# Designing a minibinder for a Kocuria polyketide cyclase

The target was a polyketide cyclase from Kocuria: MAEDPEKQWQHSDSIDIVVEPEVLYDMVTNPKRIGEWSPICRGGEWKNSGTGKVGDVFTGRNVVGDVEWTTISEVLVADHPREFAWLVAPDLGGVARWSYIIEPTDNGSRLTETWHVLPTGREWLRKNRGEDAPDKRREAARRGIPETLAAIKRVAENEAANGC

The starting minibinder was: GLIEEILKEAKKIMDNFGLLMTDEQVEKFFRKKLGDDQKFEDVDWKELKKAARKESKDEFERSNMLALISFLEEVEKERKKKKQ

Folding the sequences together gives this model.
């Protein structure tokens, strides 16, 4: 009968990348490089001399057509090289928690990207964005996460192959 | 009225693009600047953008409010195309 109630609030997917965990972590956690794999974010930077530690804040510069805006994210987990997690728009609560989880494999790494709406953000999201907002956001994550993972793989493996 | 219509469209836009604003912030801005008796097609988007630039407290609030106003302007443009 009921779909697992937690499913509507989260999604993840994984990809194998032939790059060592520490190299992959340093790549995917550099805000200046987000534009190399994100469809709308052109890049970002650490605020206030952040270095990627828990509590540090980074920006993302997004562009759609002629419209540009900045997002703000706060680092929640920085367990180098295994996990990096951030909360988009922390002032709104837990409406968009993202993470990269990196596990070593025989040939490199397995990268998992996760999207999650925390309990603190769920009631706010439904009340302020409508009853169908969870499904819309989950569907966006279901499409976007595999594309982002594939782009990260291409960038990481091309760099490793070229030695650059 | 217009305020409710604007807020309805604004919520869709903020959800769709992840803009960094609270409902309170958005509602407060538009209720101060717009009359409920105005028509959507008569909104002065240039003046709203000017107000957002002047009244925003930092770069992040300014960029997100300007983006919201710009996307709302696009909604008006699409409505005018349907009337033609």
């Amino acid at each position: 009968m009921a779909e697992d109630p937690e499913k509507q609030w989260q999604h993840s997917d994984s990809i194998d990348i032939v790059v060592e965990p520490e190299v992959l972590y340093d790549m995917v956690t550099n805000p200046k490089r987000i534009g190399e794999w994100s469809p709308i974010c052109r890049g970002g930077e650490w605020k206030n001399s952040g270095t990627g530690k828990v509590g540090d804040v980074f920006t993302g510069r997004n562009v759609v057509g002629d419209v540009e805006w900045t997002t703000i994210s706060e680092v929640l987990v920085a367990d180098h090289p295994r996990e990096f997690a951030w909360l988009v728009a922390p002032d709104l609560g837990g409406v968009a928690r993202w993470s990269y989880i990196i596990e070593p494999t025989d040939n490199g790494s397995r990268l998992t990207e996760t999207w999650h709406v925390l309990p603190t953000g769920r009631e706010w999201l439904r009340k302020n964005r409508g009853e169908d907002a969870p499904d819309k956001r989950r569907e966006a994550a279901r499409r976007g996460i595999p594309e982002t993972l594939a782009a990260i793989k291409r960038v990481a493996e091309n760099e490793a192959a070229n030695g650059c | 009225g217009l305020i409710e219509e604007i807020l309805k469209e604004a919520k869709k836009i903020m959800d769709n693009f992840g803009l960094l604003m609270t409902d309170e912030q958005v509602e407060k801005f538009f209720r101060k600047k717009l009359g409920d008796d105005q028509k959507f097609e008569d909104v002065d988007w240039k003046e709203l953008k000017k107000a957002a630039r002047k009244e925003s407290k930092d770069e992040f609030e300014r960029s997100n409010m300007l983006a919201l106003i710009s996307f709302l302007e696009e909604v008006e443009k699409e409505r005018k195309k349907k009337k033609q």

All structures here were computer models, and every effect on binding was predicted from them rather than measured.

## 1. L20Q

Binder residue L20 sat in a loop and packed against the target's T71, I72 and A89. Changing it to glutamine was predicted to be beneficial, and this design became the incumbent, the best so far and the base for further changes.

Q20 still touched target T71 and A89, but now formed a hydrogen bond to the backbone of I72. Its amide probably satisfied a polar backbone group that leucine could only cover.

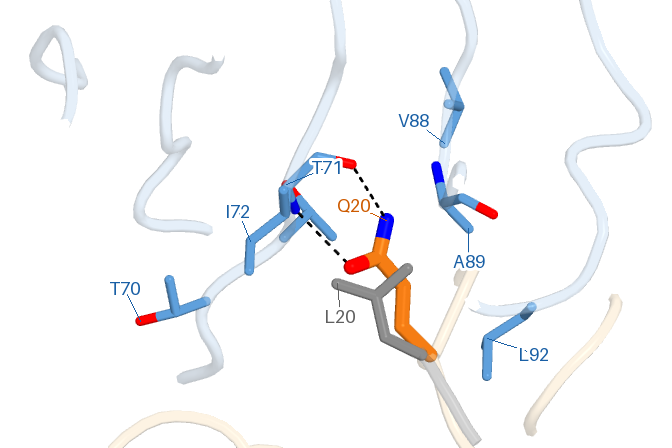
L20Q beside target T71, I72 and A89, with the old side chain in gray, the new one in orange and target residues in blue. Throughout, dashed lines are the polar contacts of just the one model drawn; the text counts only contacts that most of the models share.

## 2. A67L

A67, on the binder's fourth helix, rested against target W69. With leucine there, the design ranked far lower than the incumbent. No reliable binding pose emerged, which suggested that a space suited to a methyl group could not take the larger side chain.

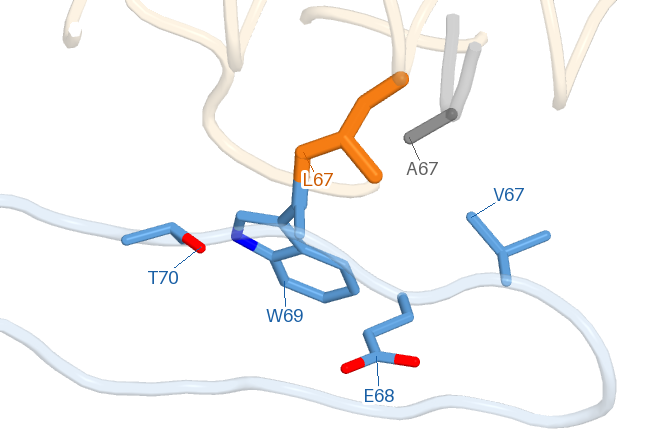
A67L with target V67, E68, W69 and T70.

## 3. F17I

On the binder's first helix, F17 touched target V64 and W69. Isoleucine was predicted to be neutral, and the incumbent stayed. I17 lost the contact with V64 but kept W69, so a hydrophobic side chain against the tryptophan may have been enough.

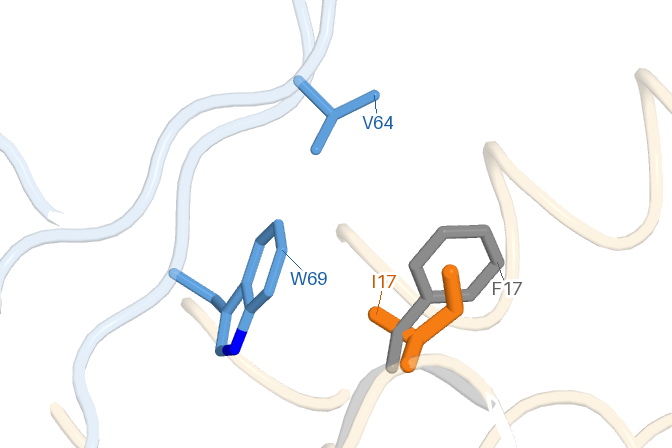
F17I next to target V64 and W69.

## 4. D15S, Q20W, F60L and F71V

Binder D15, on helix 1, touched target R129 and formed a salt bridge with R137, while Q20 bonded to the target's I72 backbone. On helix 4, F60 covered target T70, T71 and I72, and F71 met target V64, V67 and W69.

Together, the changes were predicted to be strongly deleterious, and the binder could not be placed with confidence. Lost polar interactions and altered packing were both plausible causes, but this design could not separate them.

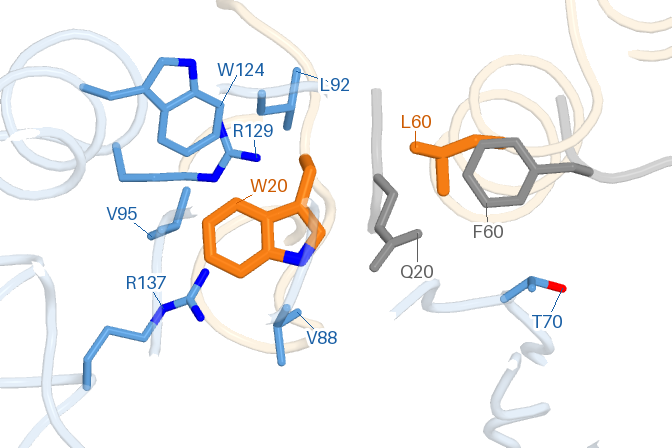
Q20W and F60L amid target residues including T70, V88, L92 and W124.

## 5. F71L

Leucine replaced the binder's F71, whose ring lay against target V64, V67 and W69. The design ranked lower. L71 reached only V67, and the neighboring binder residue S70 lost its own contact with that valine. Leucine was hydrophobic too, but apparently too small to span the patch.

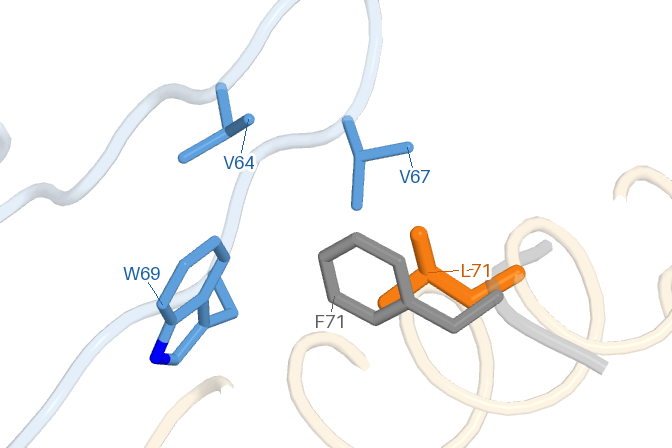
F71L facing target V64, V67 and W69.

## 6. F71V

Valine took the place of the same phenylalanine on the target's V64, V67 and W69 patch. This change was predicted to be strongly deleterious.

V71 touched only target V67. Binder S63 and A67 came away from target W69, and binder S70 from target V67. New contacts appeared from binder D15, F17 and T22 to target K136, W69 and L92 respectively, but did not compensate. The short side chain seemed to loosen the seating of helix 4, and it might by itself have accounted for the outcome of design 4.

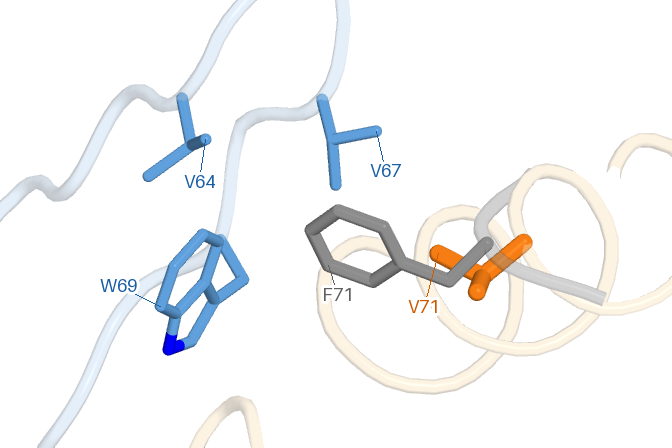
F71V with target V64, V67 and W69.

## 7. F71I

Binder F71, with its contacts to target V64, V67 and W69, was next changed to isoleucine. The result ranked far below the incumbent.

I71 kept only target V67, and binder A67 and S70 lost their packing, although T22 gained a contact with target L92. Isoleucine and valine both branch next to the backbone, which suits helices less well and may explain why they fared worse than leucine. None of these side chains matched the reach of the ring.

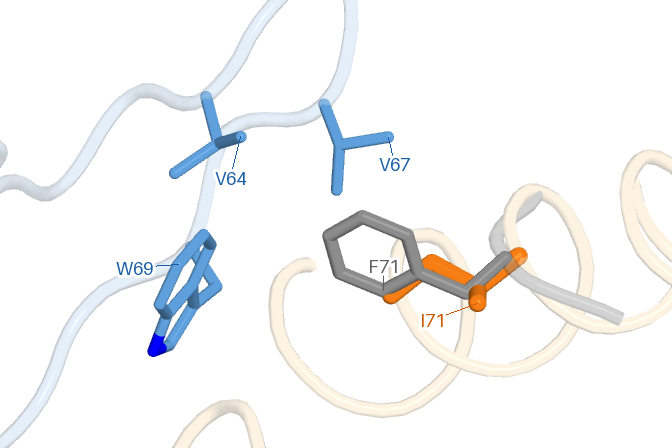
F71I alongside target V64, V67 and W69.

## 8. F17E, M21A, S63T and F71L

Binder F17, S63 and F71 all touched target W69, and S63, on helix 4, also hydrogen-bonded to the target's T70 backbone. M21, in the binder's loop, only grazed target L92 and R129.

The combination ranked far lower and gave no dependable pose. F71L had already been deleterious alone, and a charged glutamate beside the hydrophobic patch may have added to the cost.

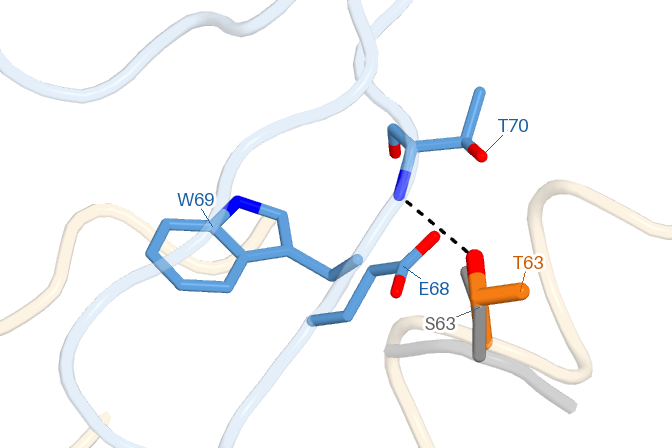
S63T near target E68, W69 and T70.

## 9. D23S

D23, on the binder's second helix, touched target N128 and formed a salt bridge with R129. Serine was predicted to be beneficial, so D23S joined L20Q in the incumbent.

S23 gave up the salt bridge but stayed against target N128, hydrogen-bonding to it through both backbone and side chain. A small hydroxyl group probably suited the asparagine's amide well enough to outweigh the lost charge pair.

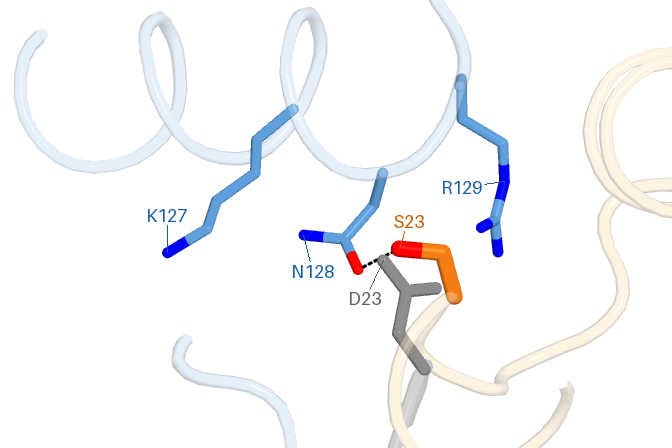
D23S beside target K127, N128 and R129.

## 10. F17P, Q20L, M21P and F71L

In the new incumbent, binder F17 and F71 packed on target V64 and W69, Q20 bonded to the target's I72 backbone, and the M21 backbone bonded to target R129.

These changes were predicted to be strongly deleterious as a group, leaving the pose uncertain. Q20L undid an earlier gain and F71L repeated an earlier loss. The prolines, which restrict the backbone and lack its amide hydrogen, may also have distorted helix 1 and the loop.

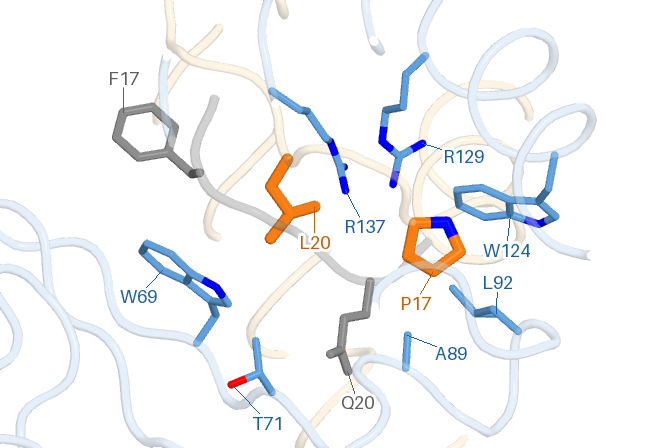
Q20L and F17P laid onto the earlier design's pose, near target W69, T71, A89 and R129.

## 11. D15Q, F17I, Q20I and A67Y

Binder D15 paired with target R137, Q20 bonded to the target's I72 backbone, and F17 and A67 lay against target W69. With all of them replaced, the design ranked far lower.

No trustworthy pose was available to explain why. F17I had been neutral alone, whereas enlarging A67 had been costly, so tyrosine was a reasonable suspect. The lost polar groups could also have mattered.

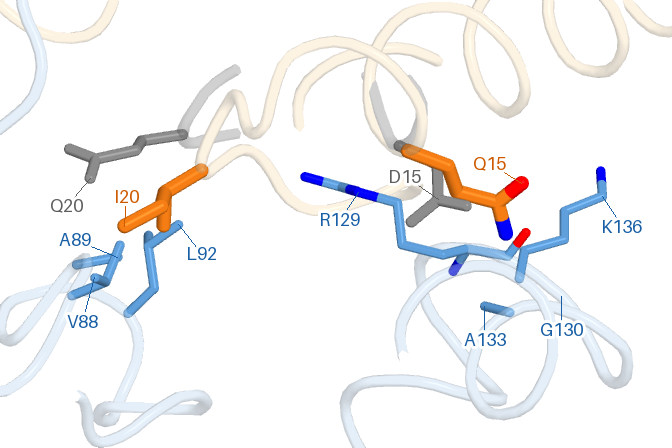
Q20I and D15Q overlaid on the earlier design's pose, with target A89, L92, R129 and K136.

## 12. M14W, F17Y, S63L and N64I

On the binder's first helix, M14 leaned on target R129, and F17 on target V64 and W69. On helix 4, S63 and N64 each hydrogen-bonded to the target's T70 backbone.

The predicted effect was strongly deleterious, with no convincing placement of the binder. Leucine and isoleucine side chains cannot make those hydrogen bonds, which was one likely cost. Extra bulk on helix 1 was another possibility.

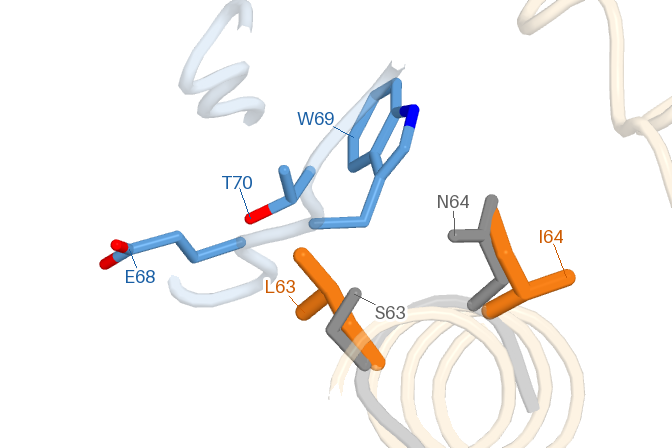
S63L and N64I placed on the earlier design's pose beside target E68, W69 and T70.

## 13. T22P

The binder's loop residue T22 packed against target W124. With proline in its place, the design ranked lower.

P22 touched target L92 instead, and the side chain of binder S23 traded its hydrogen bond with target N128 for one to that residue's backbone. The rigid proline probably nudged the loop into a less favorable arrangement.

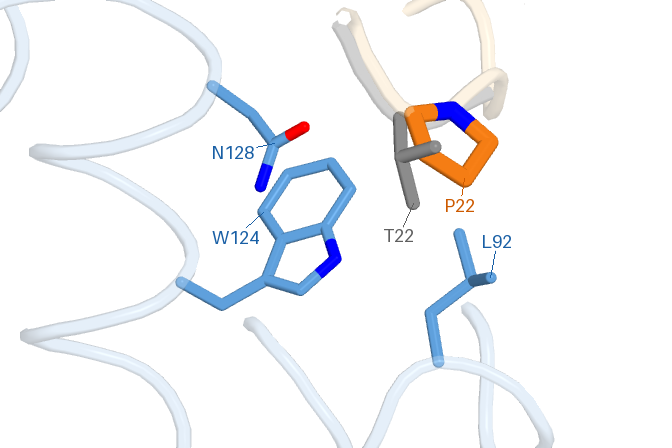
T22P among target L92, W124 and N128.

## 14. F60Y

Binder F60 lay across T70, T71 and I72 on a target strand. Adding a hydroxyl to make tyrosine was predicted to be neutral, and the incumbent was retained.

Y60 kept target T70 and I72, lost T71 and reached K47 and T59. Either aromatic ring seemed to cover this partly polar surface about equally well.

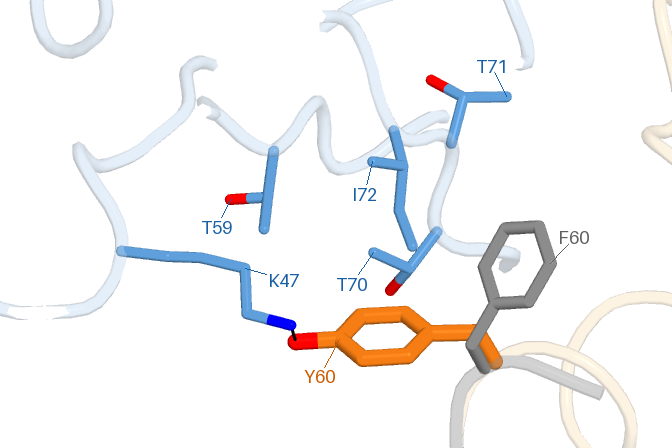
F60Y with target K47, T59, T70, T71 and I72.

## 15. L19W

L19, in the binder's loop, touched target W69 with its side chain and bonded to target R129 through its backbone. The tryptophan design ranked far lower and yielded no reliable pose. The bulky indole probably could not fit beside W69 without displacing the loop.

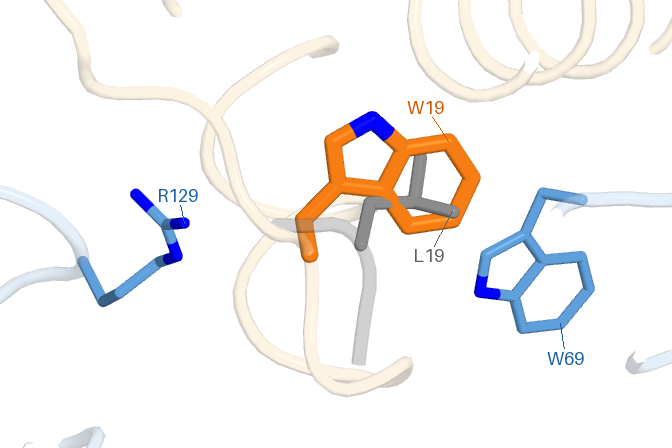
L19W near target W69 and R129.

## 16. D15Q, F17V, M21Q and N64D

Binder D15 formed the salt bridge to target R137, and F17 touched target V64 and W69. The binder's M21 backbone bonded to target R129, and N64 to the target's T70 backbone.

This set was predicted to be strongly deleterious, and the binder adopted a different pose. Q15 and Q21 made no consistent contacts, V17 met target L87, and D64 formed a salt bridge with target R97 and a hydrogen bond with H116. These new partners apparently made a poor substitute for the original site, though no single change could be blamed.

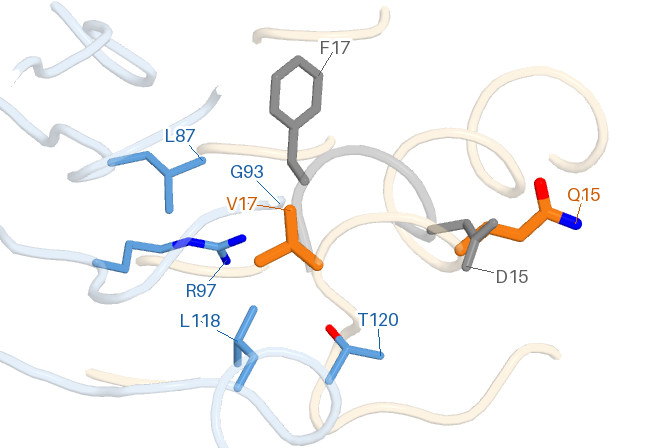
F17V and D15Q with the old binder laid onto the new pose, near target L87, R97 and L118.

## 17. M21L

Binder M21, whose backbone hydrogen-bonded to target R129, was changed to leucine. The design ranked about level with the incumbent and was not adopted.

L21 kept the bond, while binder F60 shifted from target T71 toward K47 and T59. A position working through its backbone could plausibly accept a similar side chain at little cost.

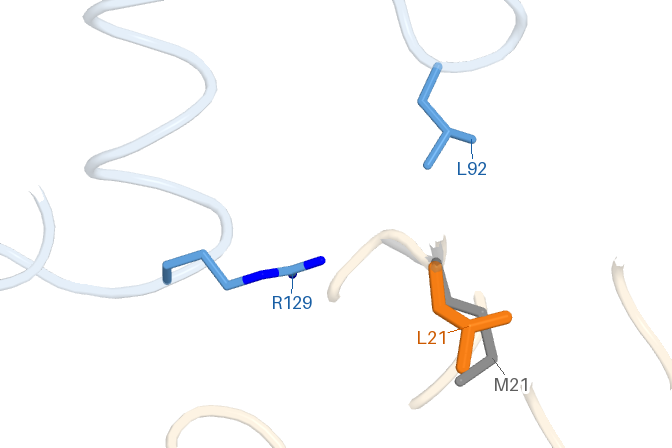
M21L next to target L92 and R129.

## 18. E9I, M21L, F60Y and E61R

Binder E9, on helix 1, and E61, on helix 4, had no lasting contact with the target. The M21 backbone bonded to target R129, and F60 covered target T70, T71 and I72. The combination ranked higher and became the incumbent.

L21 kept its bond, and Y60 touched target K47, T59, T70 and I72, but each change had been neutral alone. I9 and R61 made no consistent contacts, and binder D58 now sat near the like-charged target D91. The contacts therefore did not explain the gain. Making the binder less negative might have helped against this acidic target, but no design isolated that effect.

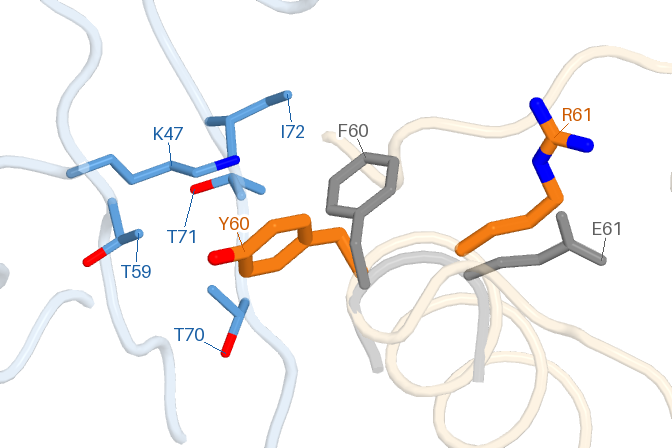
F60Y and E61R with target K47, T59, T70, T71 and I72.

## The resulting binder

Design 18 was the best overall: GLIEEILKIAKKIMDNFGLQLTSEQVEKFFRKKLGDDQKFEDVDWKELKKAARKESKDEYRRSNMLALISFLEEVEKERKKKKQ

It carried E9I, L20Q, M21L, D23S, F60Y and E61R. It ranked far higher than the starting design, and its interface was predicted with confidence.

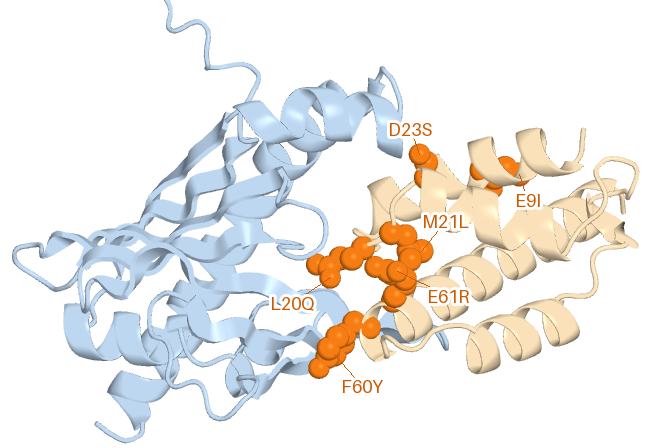
The final complex, with the target in pale blue, the binder in pale orange and side chains that differ from the start as orange spheres.

## What this target wants from a binder

The predictions favored closely fitted hydrophobic packing around target V64, V67 and W69. Binder position 71 did best with phenylalanine, while A67 and L19 each fared badly when enlarged. Position 17 was more forgiving and accepted isoleucine.

Around that patch, the models favored polar side chains able to hydrogen-bond: binder Q20 to the target's I72 backbone, and binder S23 to target N128. The best design also kept binder S63 and N64 on the target's T70 backbone, M14 against target R129 and D15 paired with target R137, although none of these was changed alone. Binder position 60 took phenylalanine or tyrosine, and position 21 methionine or leucine.

The predictions argued against smaller aliphatic side chains at binder position 71, especially valine and isoleucine, against added bulk at 19 and 67, and against proline at 22.